# Fitting a nanobody to an LprI-like domain

A tyrosine on one of the target's helices meets several residues of the starting nanobody at once, most of them in the CDR2 loop. The target is a lysozyme inhibitor LprI-like N-terminal domain-containing protein from Brevundimonas. Nobody has measured binding here: every structure and outcome is a computed prediction.

Target sequence: MIALFAATALSFAQADPEIQAQMTPVYLQCMAAAGRVPERRLACMTAETERQDHRLNVVYRRMRTAASPEDRIELRDMERAWIQMRDSYCAADRARAGAGSRAAVAFADCYLAETIERRVWLEHRGN

Starting nanobody: QVQLQESGGGLVQAGGSLRLSCAASGNTFSTKTMGWYRQAPGKEREFVAAIRPDGQTVYADSVKGRFTISRDNAKNTVYLQMNSLKPEDTAVYYCASDPLGYWGQGTQVTVSS

Co-folded model of the target and the binder:
């Protein structure tokens, strides 16, 4: 039996059980209700990304406030570099998925997973 | 925690090739996305290439077709094969562990015209 496979393999972050455990109950319920309908899944992903991005920005600002002037510059440069990597990977996922709502979902799924991974990483870096 | 050591930099003429290596220590290399970044004097550090544990790669537009990132999980090593080098590729090249938070000391690549 050929498994019904999304057009692309999930990124490592997307498949990581630890990252998946960070999804909110609201998101999980939203996705369950959305089933396989791409527009509904995209709405769930967008809302969760807003929640996770907010949490990431809170952690990032806290780290900046605690950092020395030199470390603030390095932290900003590292976040900018991470954004470049995230955008590159998620654009690749979109391209592999083709066009339309399926491609939008592929990008959003990657973006959400990368956002969560970065937030978790920043929390652990801050000790 | 991960410790990263870059090597393989040097002076090369335009059109030439270099292969950079990054040896990682620590117990999580095989589960981490690894990347290469570079910083030219007076510029911000910029993304060059990354490779996920499953082998999926991405590249900055400026290096696509010329650079190849690869990994050897058994040796805890990531590589950057750099071909058709240009003077614009002159920079200190840094290996980084996923996510971007720890850099090695970097290795200088100088491309003469």
């Amino acid at each position: 039996m050929i498994a019904l496979f999304a057009a692309t393999a999930l990124s490592f972050a997307q498949a990581d059980p630890e990252i998946q455990a960070q999804m909110t109950p609201v998101y999980l319920q939203c996705m369950a209700a959305a089933g396989r309908v791409p527009e509904r899944r995209l709405a769930c992903m967008t809302a969760e990304t807003e929640r996770q991005d907010h949490r990431l920005n809170v952690v990032y600002r806290r780290m900046r406030t605690a950092a020395s002037p030199e470390d603030r510059i390095e932290l900003r440069d590292m976040e900018r570099a991470w954004i470049q990597m995230r955008d590159s990977y998620c654009a690749a996922d979109r391209a592999r998925a083709g066009a339309g709502s399926r491609a939008a979902v592929a990008f959003a799924d990657c973006y959400l997973a990368e956002t969560i991974e970065r937030r978790v990483w920043l929390e652990h870096r801050g000790n | 925690q991960v410790q990263l050591q870059e090597s393989g930099g040097g002076l090369v003429q335009a059109g030439g090739s270099l292969r950079l290596s990054c040896a990682a220590s620590g117990n999580t290399f095989s589960t981490k996305t690894m990347g290469w970044y570079r910083q030219a004097p007076g510029k911000e550090r910029e993304f060059v290439a990354a490779i996920r544990p499953d082998g999926q790669t991405v590249y900055a537009d400026s290096v696509k077709g010329r650079f190849t990132i690869s990994r050897d999980n058994a040796k805890n090593t990531v590589y950057l094969q750099m071909n058709s080098l240009k003077p614009e590729d002159t920079a200190v090249y840094y290996c980084a562990s996923d996510p971007l938070g720890y850099w090695g000391q970097g290795t200088q690549v100088t491309v003469s015209s």

Numbering runs sequentially along each chain, not by an antibody scheme. The tyrosine is the target's Tyr89. Elsewhere, the binder's CDR3 lies against the target's Ala81, Trp82 and Trp121, and its framework reaches Glu74, Arg80 and Gln84.

Each trial alters the incumbent, the best design so far. Replaced residues are always the binder's, and the residues they contact are the target's.

## CDR3 and the Tyr89 patch

Problem 1. Can you tell whether asparagine in place of Asp98, with proline in place of Leu100, affects predicted binding?

Solution. It seems to: binding improves, and this becomes the incumbent. Asp98 sits near the like-charged Glu117, which neutral Asn98 only grazes. Pro100 keeps leucine's packing on Ala81 and Trp82 but loses a backbone hydrogen bond to Arg118. Relief of repulsion may help, though neither change is tested alone.

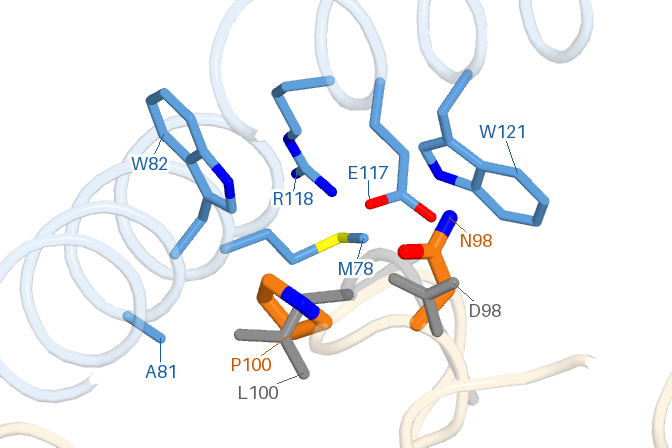
Asparagine in place of Asp98 and proline in place of Leu100 near Ala81, Trp82 and Glu117, with old side chains gray, new ones orange and target residues blue. Dashes in these pictures mark polar contacts in a single prediction; some don't hold up in repeat predictions, and the text doesn't count them.

Problem 2. What is your verdict on asparagine in place of Arg52 and leucine in place of Gly101: tighter, looser or the same?

Solution. Much looser, the prediction says, and the incumbent stays. Arg52 packs on Tyr89 and forms a salt bridge with Asp93, which neutral asparagine cannot do. Gly101 only brushes the target. The variant has no reliable placement, so its contacts cannot be read.

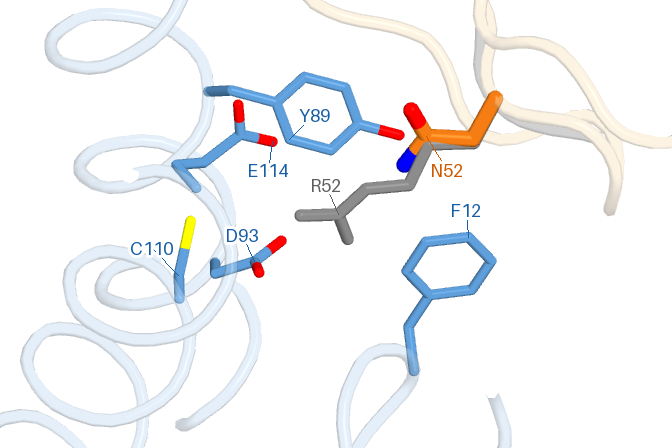
Asparagine in place of Arg52, overlaid on the earlier pose near Tyr89 and Asp93.

Problem 3. Do phenylalanine in place of Arg52, aspartate in place of Gln56 and glycine in place of Pro100 make a better binder?

Solution. No, a far worse one is predicted, with no convincing pose. Arg52's salt bridge, Gln56's backbone hydrogen bond to Tyr89 and Pro100's packing are all at stake. Glycine may also loosen CDR3.

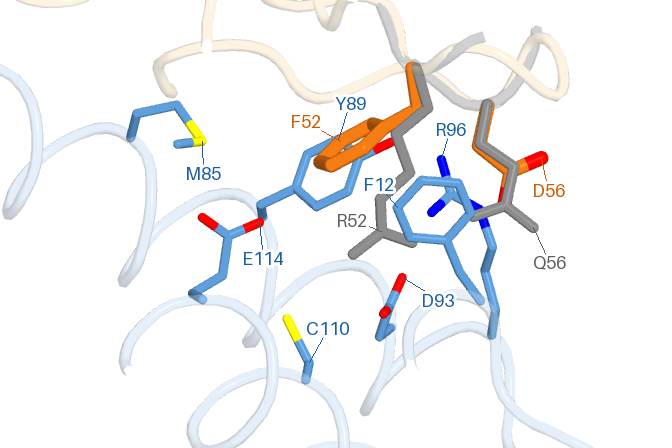
Phenylalanine in place of Arg52 and aspartate in place of Gln56, overlaid on the earlier pose near Tyr89, Asp93 and Arg96.

Problem 4. Is alanine in place of Gln56, with aspartate in place of Gly101, an upgrade over the incumbent?

Solution. No, it is a steep predicted downgrade, and docking is uncertain. Gln56's bond to Tyr89 involves backbone and need not depend on its side chain. Aspartate puts a charge near the nonpolar Met78 and Trp121, which could be costly.

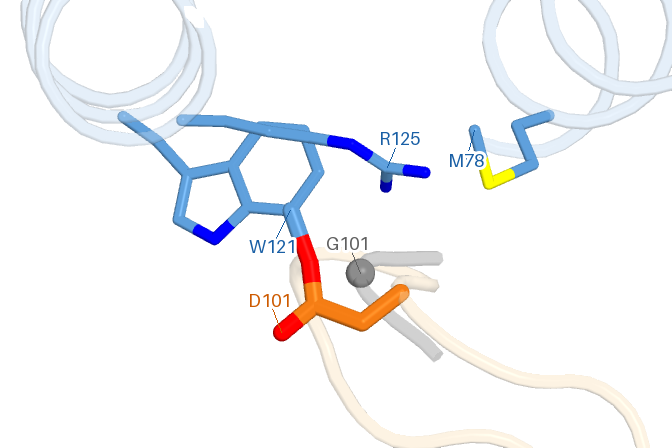
Aspartate in place of Gly101, near Met78, Trp121 and Arg125.

Problem 5. With isoleucine in place of Thr33, phenylalanine in place of Arg52 and leucine in place of Gln56, is the binder a weaker or stronger partner?

Solution. Far weaker, the model suggests, and no pose is dependable. Thr33, in CDR1, has no steady contact to lose. The CDR2 changes strip polar groups from beside Tyr89, and extra hydrophobic bulk apparently does not compensate.

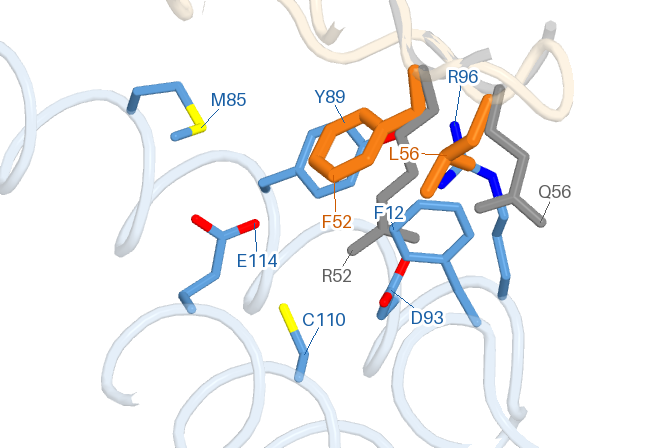
Phenylalanine in place of Arg52 and leucine in place of Gln56, overlaid on the earlier pose near Tyr89 and Asp93.

## The surface from Met78 to Trp121

Problem 6. Do methionine in place of Ala50, phenylalanine in place of Gly101 and isoleucine in place of Tyr102 affect predicted binding?

Solution. They seem to: binding improves, and all are carried forward. Ala50 and Gly101 hardly reach the target. Now Met50 packs on Met85, Ser88 and Tyr89, while Phe101 packs on Met78, Ala81, Trp82 and Met85 and makes a backbone hydrogen bond to Arg118. Position 102 touches only lightly, before and after.

The pose shifts, bringing the binder's Arg52 and Asp54 to Ala9 and costing its Phe47 several contacts. Filling nonpolar space probably helps, but the credit is shared.

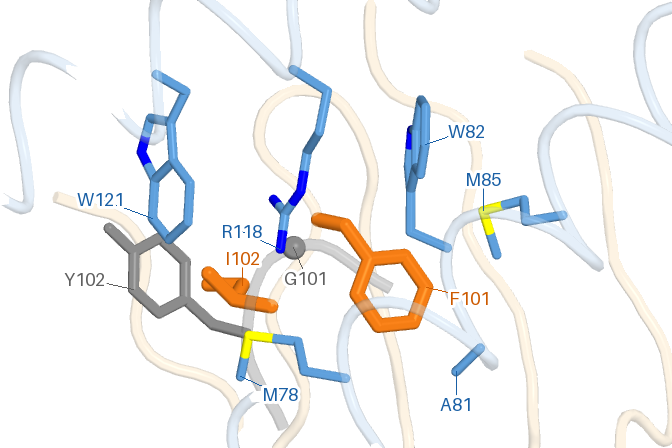
Phenylalanine in place of Gly101 and isoleucine in place of Tyr102 near Met78, Trp82 and Trp121, with the old binder overlaid on the new pose.

Problem 7. Is binding tighter, looser or the same with alanine in place of Pro99 and leucine in place of Phe101?

Solution. Much looser, by prediction, with no settled pose. Pro99 rests on Phe12 and Glu117, and Phe101 covers the patch around Trp82. Both replacements are nonpolar but smaller, so shape may matter as much as hydrophobicity.

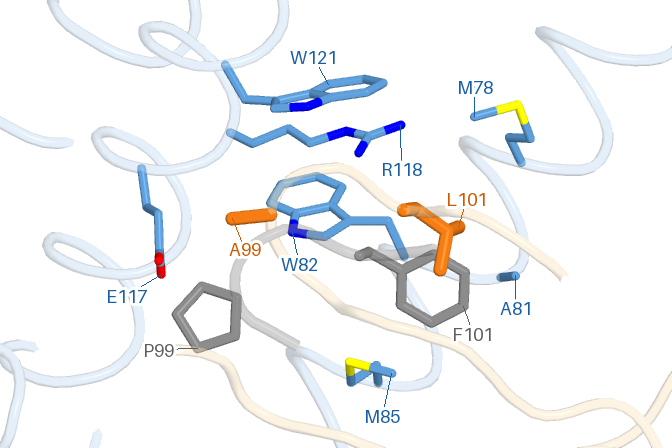
Leucine in place of Phe101 and alanine in place of Pro99, near Trp82, Met85 and Glu117.

Problem 8. Do aspartate in place of Gly35 and histidine in place of Pro99 make a better binder?

Solution. No, a far worse one is expected. His99 keeps proline's partners, and Asp35 in CDR1 presses on Met85, which glycine merely skims. However, the binder's Met50 loses Met85, and its Arg52 and Asp54 lose Ala9. A charge against methionine may be poorly tolerated.

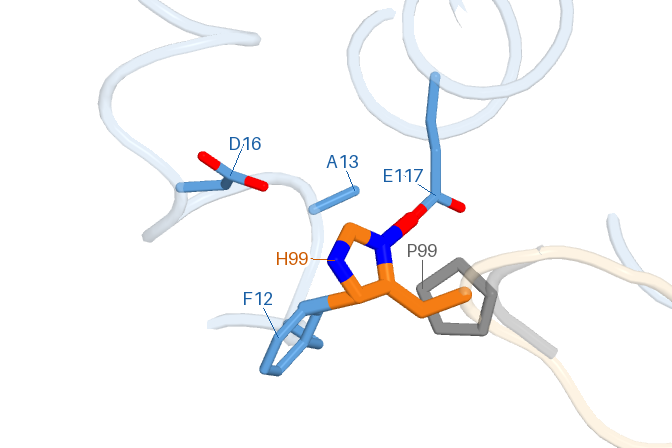
Histidine in place of Pro99, near Phe12, Ala13 and Glu117.

Problem 9. Is glutamine in place of Arg52, with leucine in place of Phe101, an upgrade?

Solution. No, it is a large predicted downgrade, without a trustworthy pose. Arg52 here hydrogen-bonds to Ala9 and Tyr89 and pairs with Asp93. Glutamine lacks its charge, and leucine lacks Phe101's flat ring. Either loss could matter.

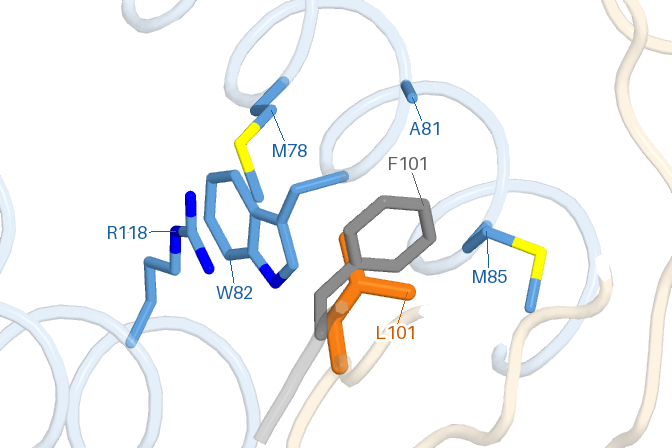
Leucine in place of Phe101, near Met78, Ala81, Trp82 and Met85.

Problem 10. Do alanine in place of Val58 and alanine in place of Pro99 give a weaker or stronger partner?

Solution. Much weaker, it appears from the model. Position 58, in CDR2, is marginal either way. Ala99 keeps Phe12 but loses Glu117. The binder's Met50 and Asn98 come off Met85, and Asn98 loses a hydrogen bond to Glu114, suggesting that proline helps shape the loop.

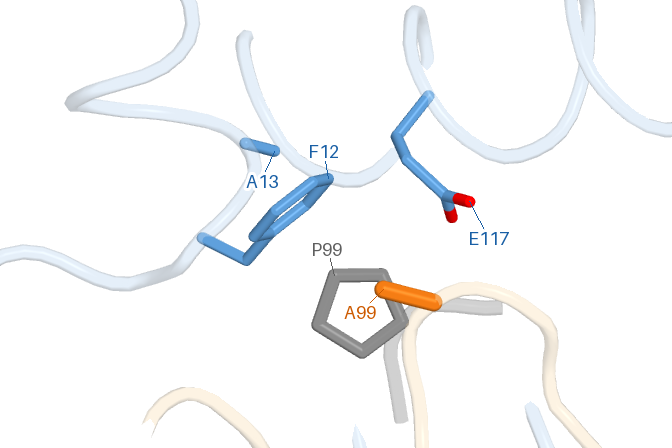
Alanine in place of Pro99, near Phe12, Ala13 and Glu117.

## CDR2 beside Ser88 and Arg96

Problem 11. Does phenylalanine in place of Asp54 affect predicted binding?

Solution. It seems to: binding weakens, so the incumbent stands. Asp54 packs on Ala9 and forms a salt bridge with Arg96. Phe54 trades both for packing on Thr8, and the binder's Arg52 loses its bond to Ala9. This lone change suggests that an acid suits the spot.

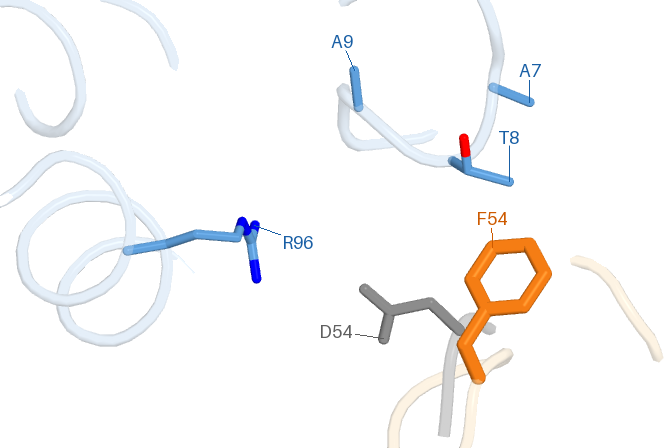
Phenylalanine in place of Asp54, near Thr8, Ala9 and Arg96.

Problem 12. What is your verdict on histidine in place of Arg52: tighter, looser or the same?

Solution. Tighter, the prediction says, and this becomes the incumbent. Arginine pairs with Asp93 but also sits near the like-charged Arg96. His52 gives up that pairing and arginine's hydrogen bonds, instead bonding to Ser88 and packing on Ser88 and Tyr89. The binder's Tyr37 gains a hydrogen bond to Gln84, while its Thr33 and Met50 leave Tyr89.

The salt bridge is therefore dispensable. A compact polar ring may fit especially well, though the other replacements here never come alone.

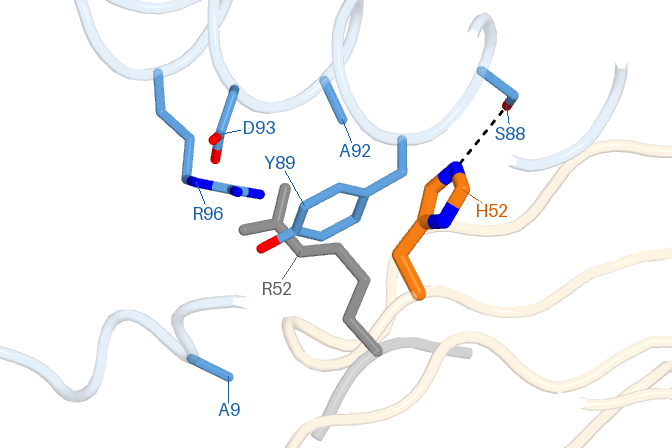
Histidine in place of Arg52, near Ser88, Tyr89, Asp93 and Arg96.

## Across the CDR loops

Problem 13. Do serine in place of Asp54 and aspartate in place of Asn98 make a better binder?

Solution. No, the model gives a far worse one. Ser54 loses the salt bridge to Arg96. Asp98 still packs on Met85 but trades a hydrogen bond with Glu114 for a like-charge encounter. The binder's His52 also leaves Ser88. Both changes plausibly spoil the charge match.

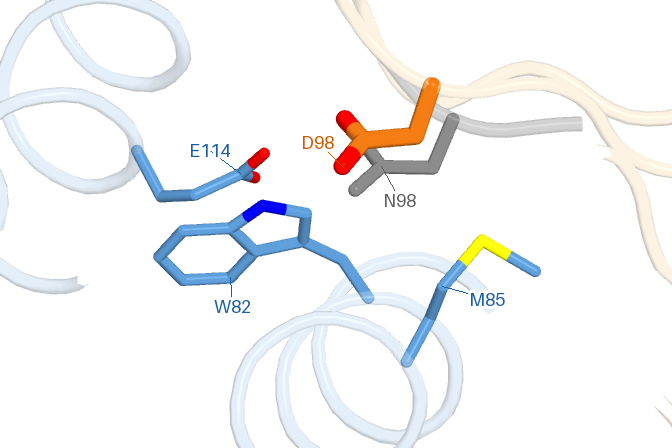
Aspartate in place of Asn98, near Trp82, Met85 and Glu114.

Problem 14. Are methionine in place of His52, leucine in place of Asn98 and histidine in place of Phe101 an upgrade?

Solution. No, they are a sharp predicted downgrade, with no credible pose. The first two remove side chains suited to hydrogen bonding with Ser88 and Glu114. The third brings a polar ring to a nonpolar patch. Any could be responsible.

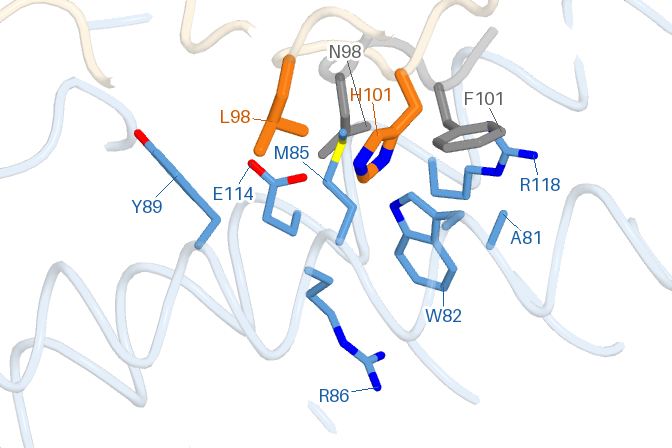
Histidine in place of Phe101 and leucine in place of Asn98, near Trp82, Met85 and Glu114.

Problem 15. Do leucine in place of Gly35, alanine in place of Pro99 and leucine in place of Pro100 give a weaker or stronger partner?

Solution. Far weaker, by prediction, and placement is unresolved. Pro99 now packs on Ser11, Phe12, Ala13 and Glu117, and Pro100 on Trp121. Losing both may relax CDR3, while Leu35 could crowd Met85.

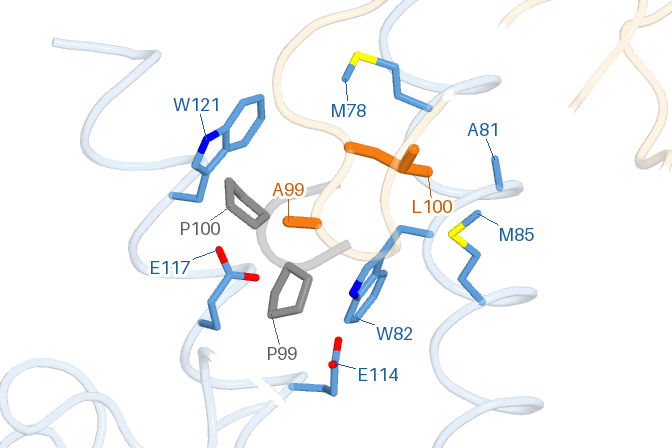
Alanine in place of Pro99 and leucine in place of Pro100, overlaid on the earlier pose near Glu117 and Trp121.

Problem 16. Do isoleucine in place of Thr31, glutamate in place of His52 and phenylalanine in place of Pro100 affect predicted binding?

Solution. They seem to: binding weakens greatly, and no clear pose emerges. Thr31, in CDR1, only skirts the target's loop around Ser11. Losing His52's fit at Ser88 or Pro100's on Trp121 seems the likelier cause.

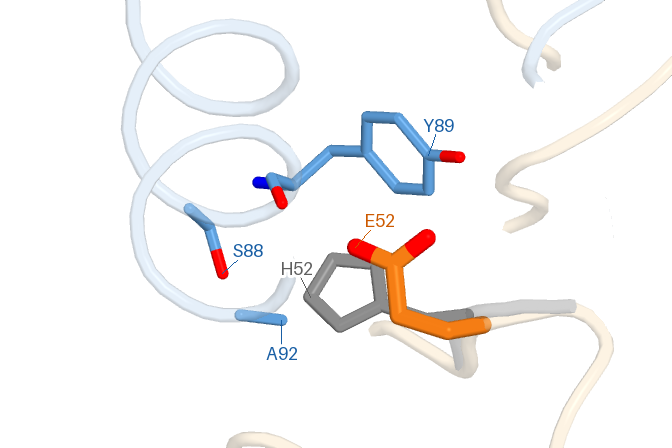
Glutamate in place of His52, overlaid on the earlier pose near Ser88, Tyr89 and Ala92.

Problem 17. Is binding tighter, looser or the same with glycine in place of Thr31, histidine in place of Pro100 and leucine in place of Ile102?

Solution. Much looser, according to the model. Pro100 and Ile102 both lean on Trp121, and the changes may disturb that fit. With no firm pose, contacts cannot settle the cause.

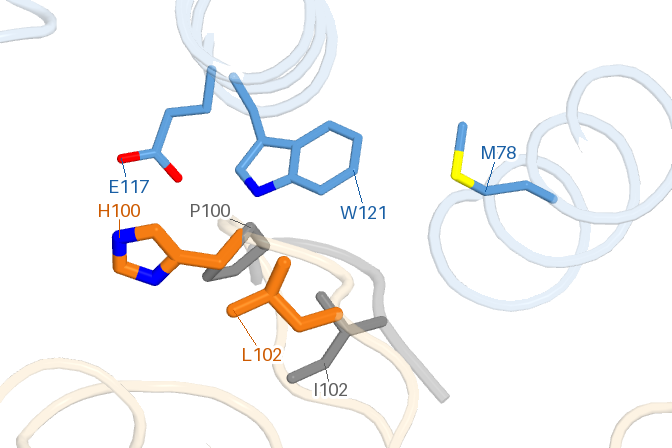
Histidine in place of Pro100 and leucine in place of Ile102, near Met78, Glu117 and Trp121.

## What the target wants

The best design comes from trial 12 and is predicted to bind far better than the start, with a confidently modelled interface. It carries Met50, His52, Asn98, Pro100, Phe101 and Ile102.

Final nanobody: QVQLQESGGGLVQAGGSLRLSCAASGNTFSTKTMGWYRQAPGKEREFVAMIHPDGQTVYADSVKGRFTISRDNAKNTVYLQMNSLKPEDTAVYYCASNPPFIWGQGTQVTVSS

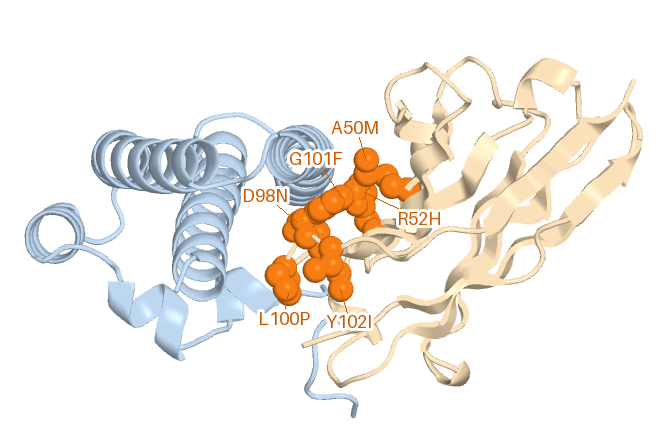
The final complex, with the target pale blue, the binder pale orange and side chains that differ from the start as orange spheres.

In CDR3, the predictions favor phenylalanine at 101 against the target's Met78, Ala81, Trp82 and Met85. They favor prolines at 99 and 100, facing Phe12 and Trp121 respectively, and a neutral hydrogen-bonding side chain at 98 beside Glu114.

In CDR2, they favor methionine at 50 over Met85, histidine at 52 against Ser88 and Tyr89, and aspartate at 54 opposite Arg96. Only the preferences at 52 and 54 rest on single changes. The framework's Tyr37, Glu44, Phe47 and Trp103 also carry the interface but are never varied.

The predictions argue against an acid at 98, losing the acid at 54, enlarging Gly35, replacing either CDR3 proline, and putting a smaller or polar side chain at 101.